# Mutating a minibinder against a bacterial monooxygenase

The starting design is a helical minibinder of 63 residues: QSIEELMAEALEKIRGAKSVEEVREILYELAKNEKFLNYDAIGNDEKLLAFFKKVREVVEELQ

Its target is an antibiotic biosynthesis monooxygenase from a Verrucomicrobiae bacterium: MLAIIVHIKAKPDCIEPLLEALADNAKHSNQEPGCHKWEYSRRLDDPTEFAIYEIYDDADAFQAHLDSDHFKRWFAVAPTLWESKESGRYEVL

Predicted structure:
Amino acid sequence: MLAIIVHIKAKPDCIEPLLEALADNAKHSNQEPGCHKWEYSRRLDDPTEFAIYEIYDDADAFQAHLDSDHFKRWFAVAPTLWESKESGRYEVL
Amino acid sequence: QSIEELMAEALEKIRGAKSVEEVREILYELAKNEKFLNYDAIGNDEKLLAFFKKVREVVEELQ
Repeated sequence: MLAIIVHIKAKPDCIEPLLEALADNAKHSNQEPGCHKWEYSRRLDDPTEFAIYEIYDDADAFQAHLDSDHFKRWFAVAPTLWESKESGRYEVL
Repeated sequence: QSIEELMAEALEKIRGAKSVEEVREILYELAKNEKFLNYDAIGNDEKLLAFFKKVREVVEELQ
């Protein structure tokens, strides 16, 4: 399985719209047949930092996620709401 | 069309945007380009980081 781990530093004034965008992406991503998990969390000691943990069956399932309308909505909105984002792709052991 | 050309064209349109909604429309159209999306999915590329920093600067000026 393929895991995606994302860390986001939100603009302080953009936390609420970021939460709305996260909720929309999570709702639709968890309905994808190839998405095993799409979860988001807020850092306990810094409420402006968020993490996303995504698991897909394989690279084709991740490609289906990238091709989705809900990913395009996320891509259009989320980068305007954060100060920085870091992500990586991982093999589930 | 190269990733650098796609970013330059999108940024030119974004610099002319009159609202955050227009910036988001431009980003949504860019997200239809499969080559760009797959490049973005690799993650942490310096050119992509610089591109999005410029996008955020425009958004800040519009707000």

The binder's helix 2 lies along a target helix, with R24, L27, Y28, L30 and A31 touching the stretch from D69 to T80. Helix 3 covers the target's hydrophobic F62, L66, F71 and F75. In helix 4, F52 rests on target F75 and P79, while R56 hydrogen-bonds to the target backbone at W82 and E83.

All structures here are modelled, and effects on binding are predicted by scoring them, not measured.

## Design 1

Q: What do L27→Y and I42→W do to the starting design?

A: They cause a large predicted loss. Originally, L27 touches target A76 and I42, in helix 3, grazes target R89. The bigger rings may crowd the interface, but the variant cannot be placed reliably.

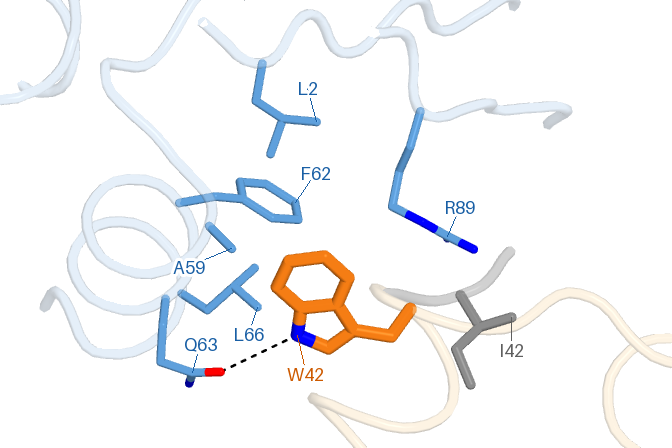
I42→W near target F62, L66 and R89, with the old side chain gray, the new one orange and target residues blue. Dashes in these pictures mark polar contacts in a single prediction; the text goes by what most predictions agree on, which may be fewer bonds.

## Design 2

Q: How do R24→Y, E34→K and F52→M fare together?

A: The modelled interface deteriorates sharply. Beforehand, R24 hydrogen-bonds to target T80, E34 sits near target D67, and F52 covers target F75 and P79. No dependable pose emerges to show which change is costly.

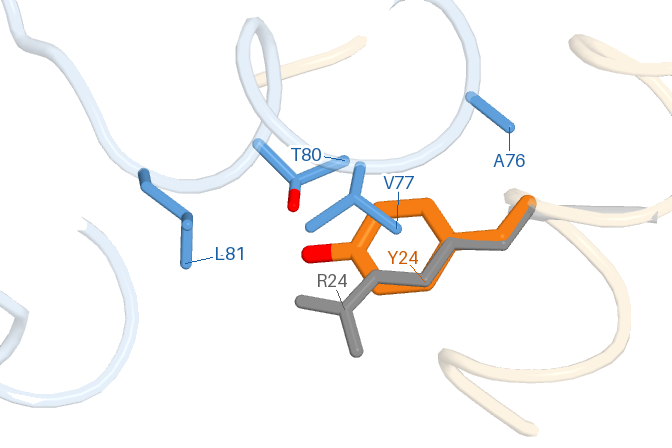
R24→Y beside target A76, V77 and T80, with the variant laid onto the earlier design's pose.

## Design 3

Q: What follows from R24→K and V59→P?

A: This is a far poorer predicted binder, with an uncertain placement. Both original residues contact target T80. Proline lacks a backbone amide hydrogen and may disrupt helix 4, though its effect is not isolated.

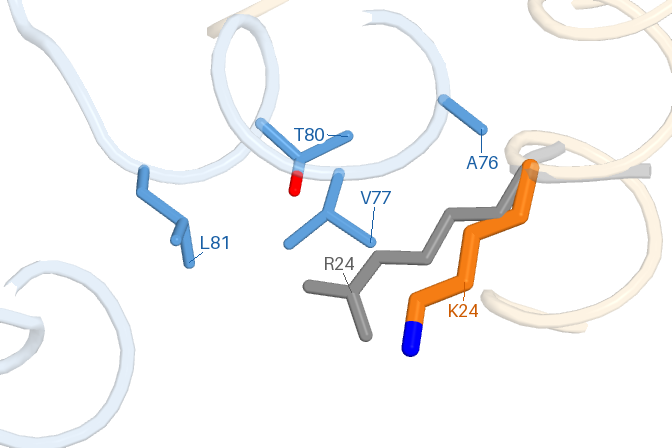
R24→K near target A76, V77 and T80.

## Design 4

Q: What happens with E34→K, I42→V and L49→N?

A: The modelled interface improves, and this becomes the running best. In helix 3, K34 replaces a like-charge pairing with a salt bridge to target D67, and V42 settles on target F62 and L66. In helix 4, L49 only skims target K85, whereas N49 hydrogen-bonds to its backbone. Any of the three could contribute.

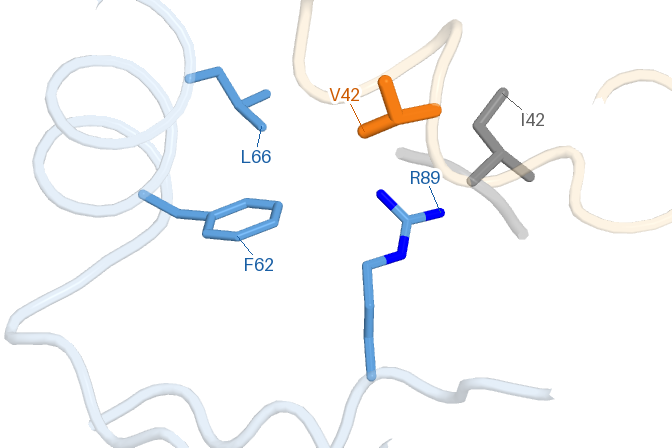
I42→V among target F62, L66 and R89.

## Design 5

Q: How does the running best respond to L27→Q and D45→G?

A: The result is far inferior by the score and has no trustworthy pose. D45 had linked helix 4 to target K85 by a salt bridge and to S87 by hydrogen bonds. Losing that side chain may matter, as may putting polar glutamine against target A76.

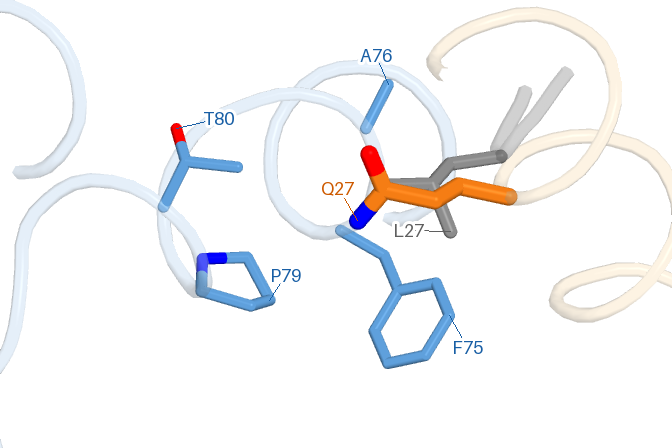
L27→Q near target F75, A76, P79 and T80.

## Design 6

Q: What about R24→T, L27→I and F52→Y?

A: The predicted loss is large. The original side chains cover target F75, A76, V77 and P79, and their replacements cannot be confidently located. Threonine and isoleucine branch near the backbone, which might suit helix 2 less well.

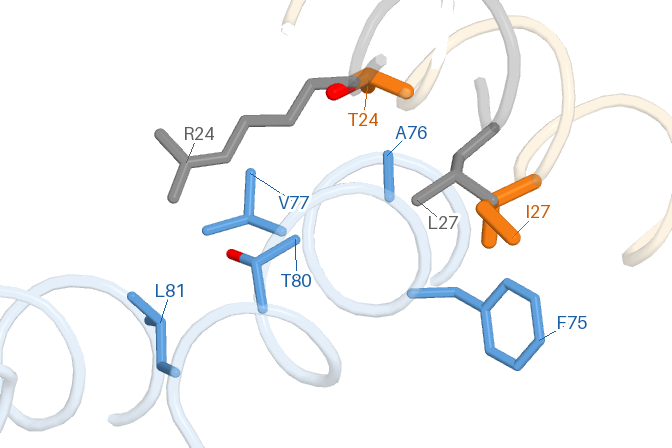
R24→T and L27→I beside target F75, A76, V77 and T80.

## Design 7

Q: Where do L37→A and V42→D lead?

A: They bring a predicted gain, and both are carried forward. L37 lay on target F71 and F75, while the smaller A37 touches L66. D42 trades hydrophobic packing for a salt bridge to target R89. The binder's D40 also gains target F75 and K85, and its N38 bonds to target Q63, suggesting that helix 3 resettles with more polar partners.

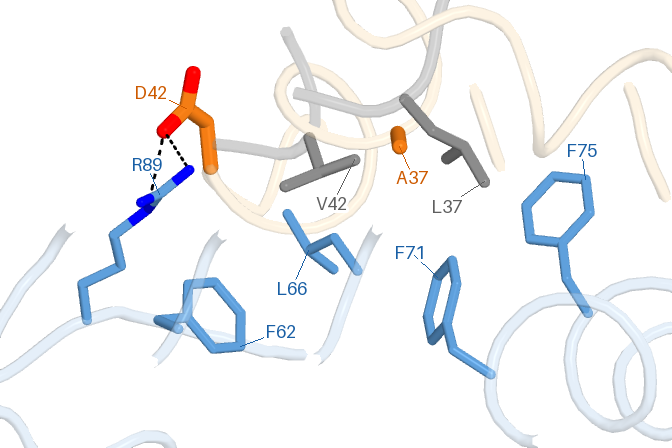
L37→A and V42→D with target F62, L66, F71, F75 and R89.

## Design 8

Q: What is the effect of V55→I and R56→H?

A: The score is essentially level, so the running best stands. H56 touches target K11 in place of arginine's backbone hydrogen bonds to target P79, W82 and E83. I55 reaches target P79, and the added packing may offset those lost bonds.

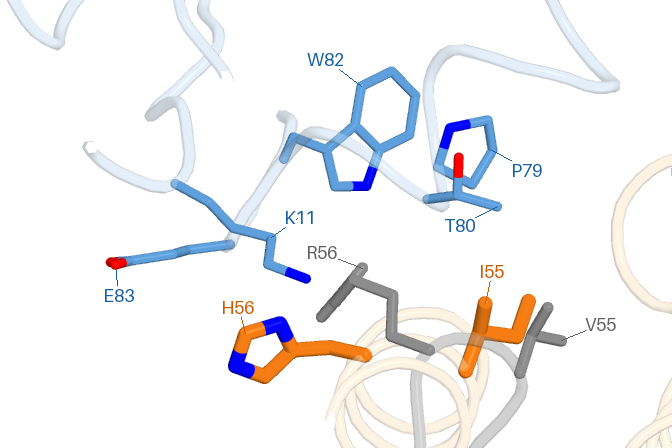
R56→H and V55→I near target K11, P79, W82 and E83.

## Design 9

Q: How do A31→V, D40→E and A41→W perform?

A: They make a much poorer predicted binder. V31 keeps alanine's contacts with target K72 and F75, so helix 3 is the likelier cause. There, E40 loses aspartate's bonds to target K85, and W41 leaves target F62 and L66, perhaps because it is too bulky.

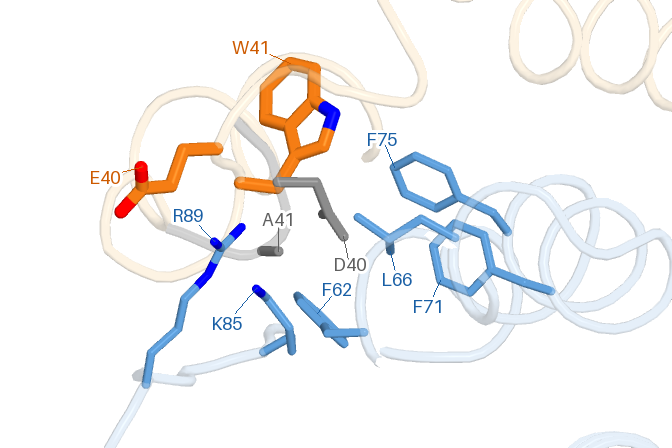
A41→W and D40→E with target F62, L66, F75, K85 and R89.

## Design 10

Q: What comes of N38→M and D45→N?

A: The modelled interface deteriorates. M38 lies against target F62, L66 and R89 but gives up hydrogen bonds to Q63 and R89. Neutral N45 loses hold of target K85, E86 and S87. The new packing apparently cannot replace these polar links.

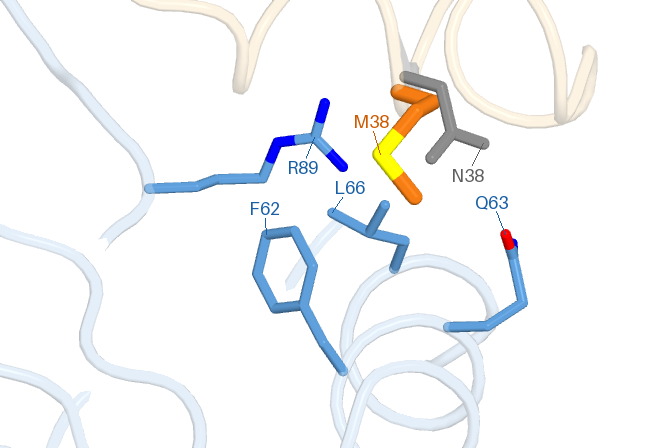
N38→M among target F62, Q63, L66 and R89.

## Design 11

Q: What do F52→L and E60→L bring?

A: Predicted binding is about unchanged, and neither is kept. L52 retains target P79 and exchanges F75 for W82, so leucine seems a workable substitute. L60 drops the salt bridge to target K11, which may be dispensable.

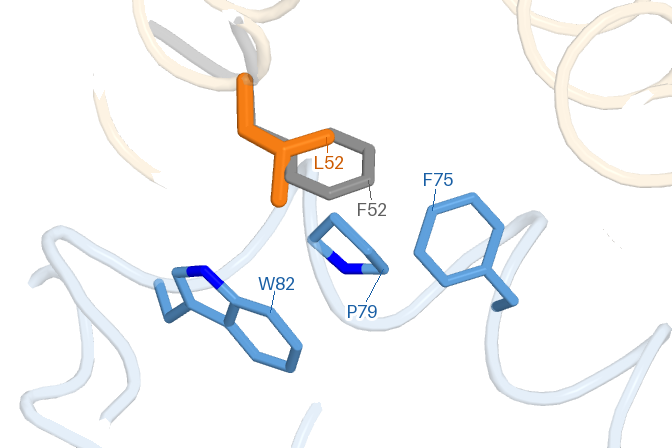
F52→L beside target F75, P79 and W82.

## Design 12

Q: How does pairing R24→Y with L48→T turn out?

A: It is superior by the score and becomes the running best. The contacts do not explain why: Y24 rests on target A76 and V77 as arginine did, and T48, in helix 4, brushes target K85 as leucine did. With Y24 and K34 both accepted, F52→M becomes the main suspect in design 2, although the surrounding sequence differs.

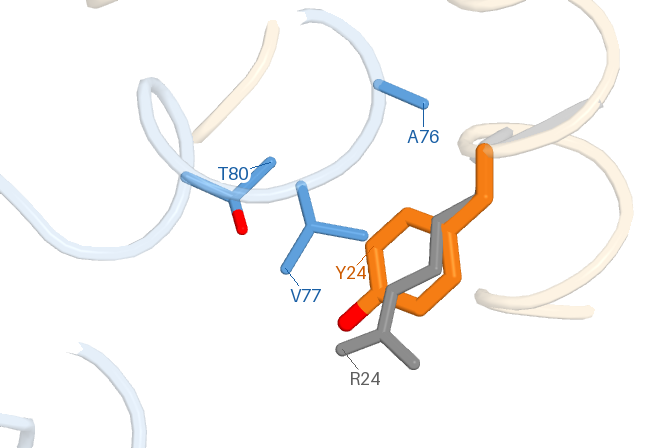
R24→Y near target A76, V77 and T80.

## Design 13

Q: What results from Y24→S and L27→F?

A: A large predicted loss results. S24 hydrogen-bonds to the backbone of target A76 but loses V77, while F27 spreads from target A76 onto F75, P79 and T80. Wider contact need not mean better fit, and either the lost ring or the added one could be responsible.

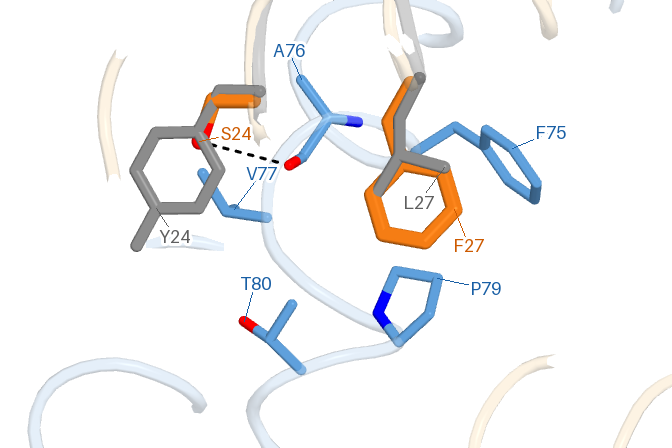
L27→F and Y24→S with target F75, A76, V77, P79 and T80.

## Design 14

Q: How does L27→Y fare alongside V59→A?

A: The modelled interface deteriorates greatly. Y27 adds target P79 and a hydrogen bond to the F75 backbone, but the binder's Y24 leaves target A76 and V77, and its Y28 loses the bond to target D69. V59 only grazed target T80, so displacement of helix 2 seems the likelier cause.

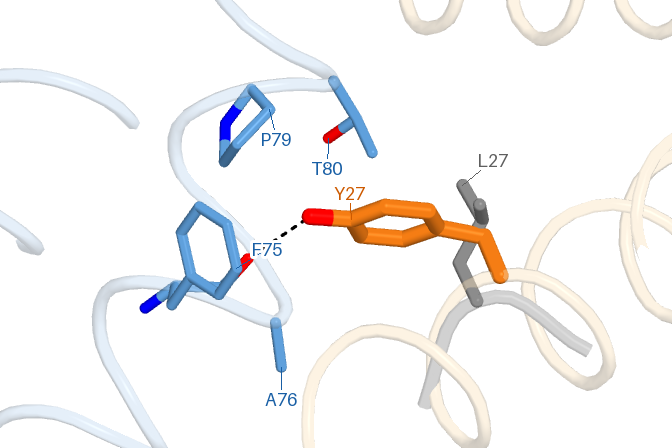
L27→Y near target F75, A76 and P79, with the old binder laid onto the new pose.

## Design 15

Q: What happens with L30→E and A41→G?

A: This design is markedly inferior by the score. Charged E30 abandons leucine's contact with target F75, and G41 leaves target F62 to hover near S87 and G88. Both remove hydrophobic packing, and glycine may also loosen helix 3.

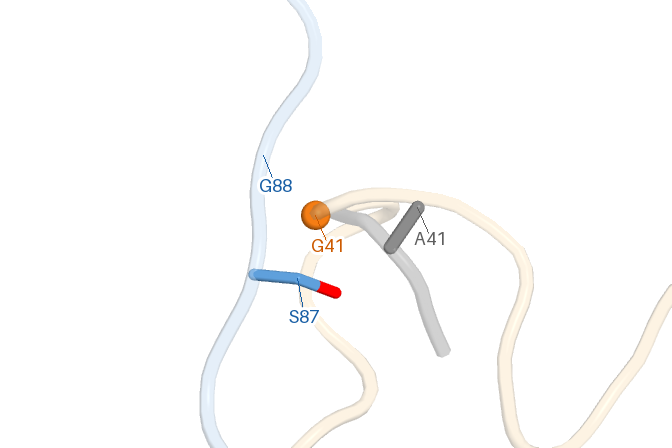
A41→G near target S87 and G88, with the old binder laid onto the new pose.

## Design 16

Q: What do K34→H and A41→P do?

A: They produce a far poorer predicted binder. The shorter, mostly neutral H34 loses the salt bridge to target D67. P41 shifts from target F62 to L66 and may distort helix 3, while the binder's L30 and A31 come off target F75.

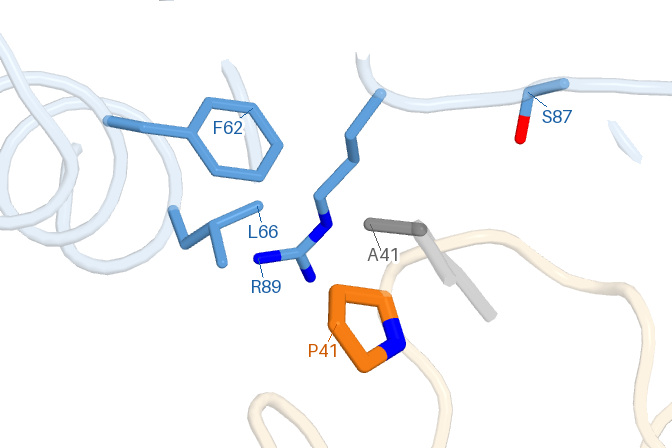
A41→P among target F62, L66, S87 and R89.

## Design 17

Q: How do D45→R and E60→D compare with the running best?

A: They give a predicted loss. D60 preserves the salt bridge to target K11, which points to position 45. R45 pairs with target E86 but forfeits aspartate's links to K85 and S87, apparently a poor exchange.

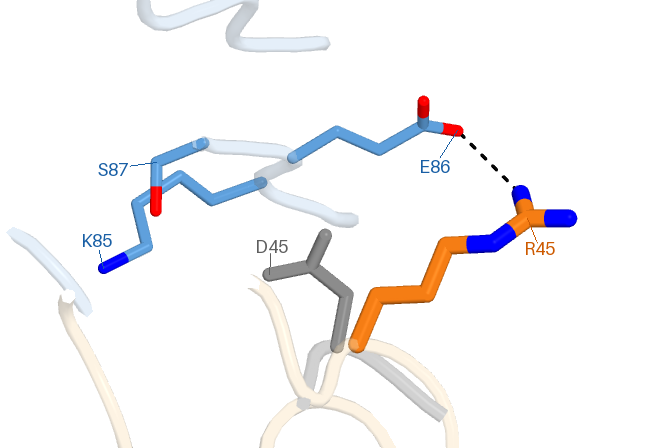
D45→R beside target K85, E86 and S87.

## What this target wants from a binder

The overall best is design 12, far superior to the start by the score: QSIEELMAEALEKIRGAKSVEEVYEILYELAKNKKFANYDADGNDEKTNAFFKKVREVVEELQ

It carries R24→Y, E34→K, L37→A, I42→D, L48→T and L49→N, and its interface is modelled with confidence.

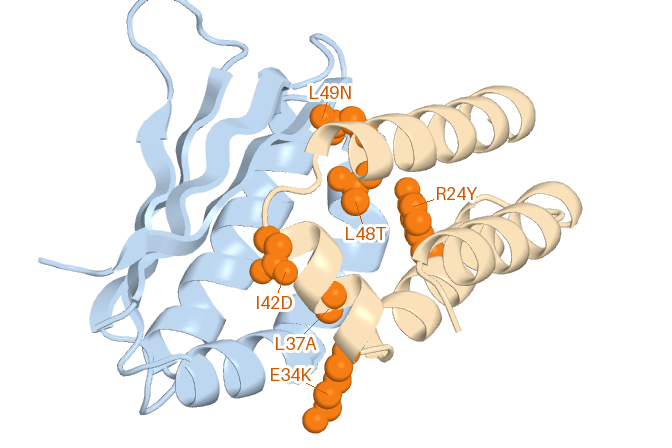
The final complex, with the target pale blue, the binder pale orange and side chains that differ from the start as orange spheres.

The predictions favor hydrophobic cover for target K72 to P79, supplied by the binder's Y24, L27, Y28, L30, A31, F36 and F52, with leucine apparently tolerated at 52. A small A41 fits against target F62.

Around that patch, they favor complementary charges: a positive residue at binder position 34 for target D67, aspartates at 40 and 45 for target K85, and another at 42 for target R89. The binder's N38 bonds to target Q63 and R89, while N49 and R56 engage exposed target backbone. The bonds from R56 and E60 appear replaceable.

The predictions argue against replacing the binder's L27, A41 or D45, putting a charge at 30, or introducing proline or glycine into its helices. Each of these changes comes with other mutations, so the warnings are inferences from combined effects.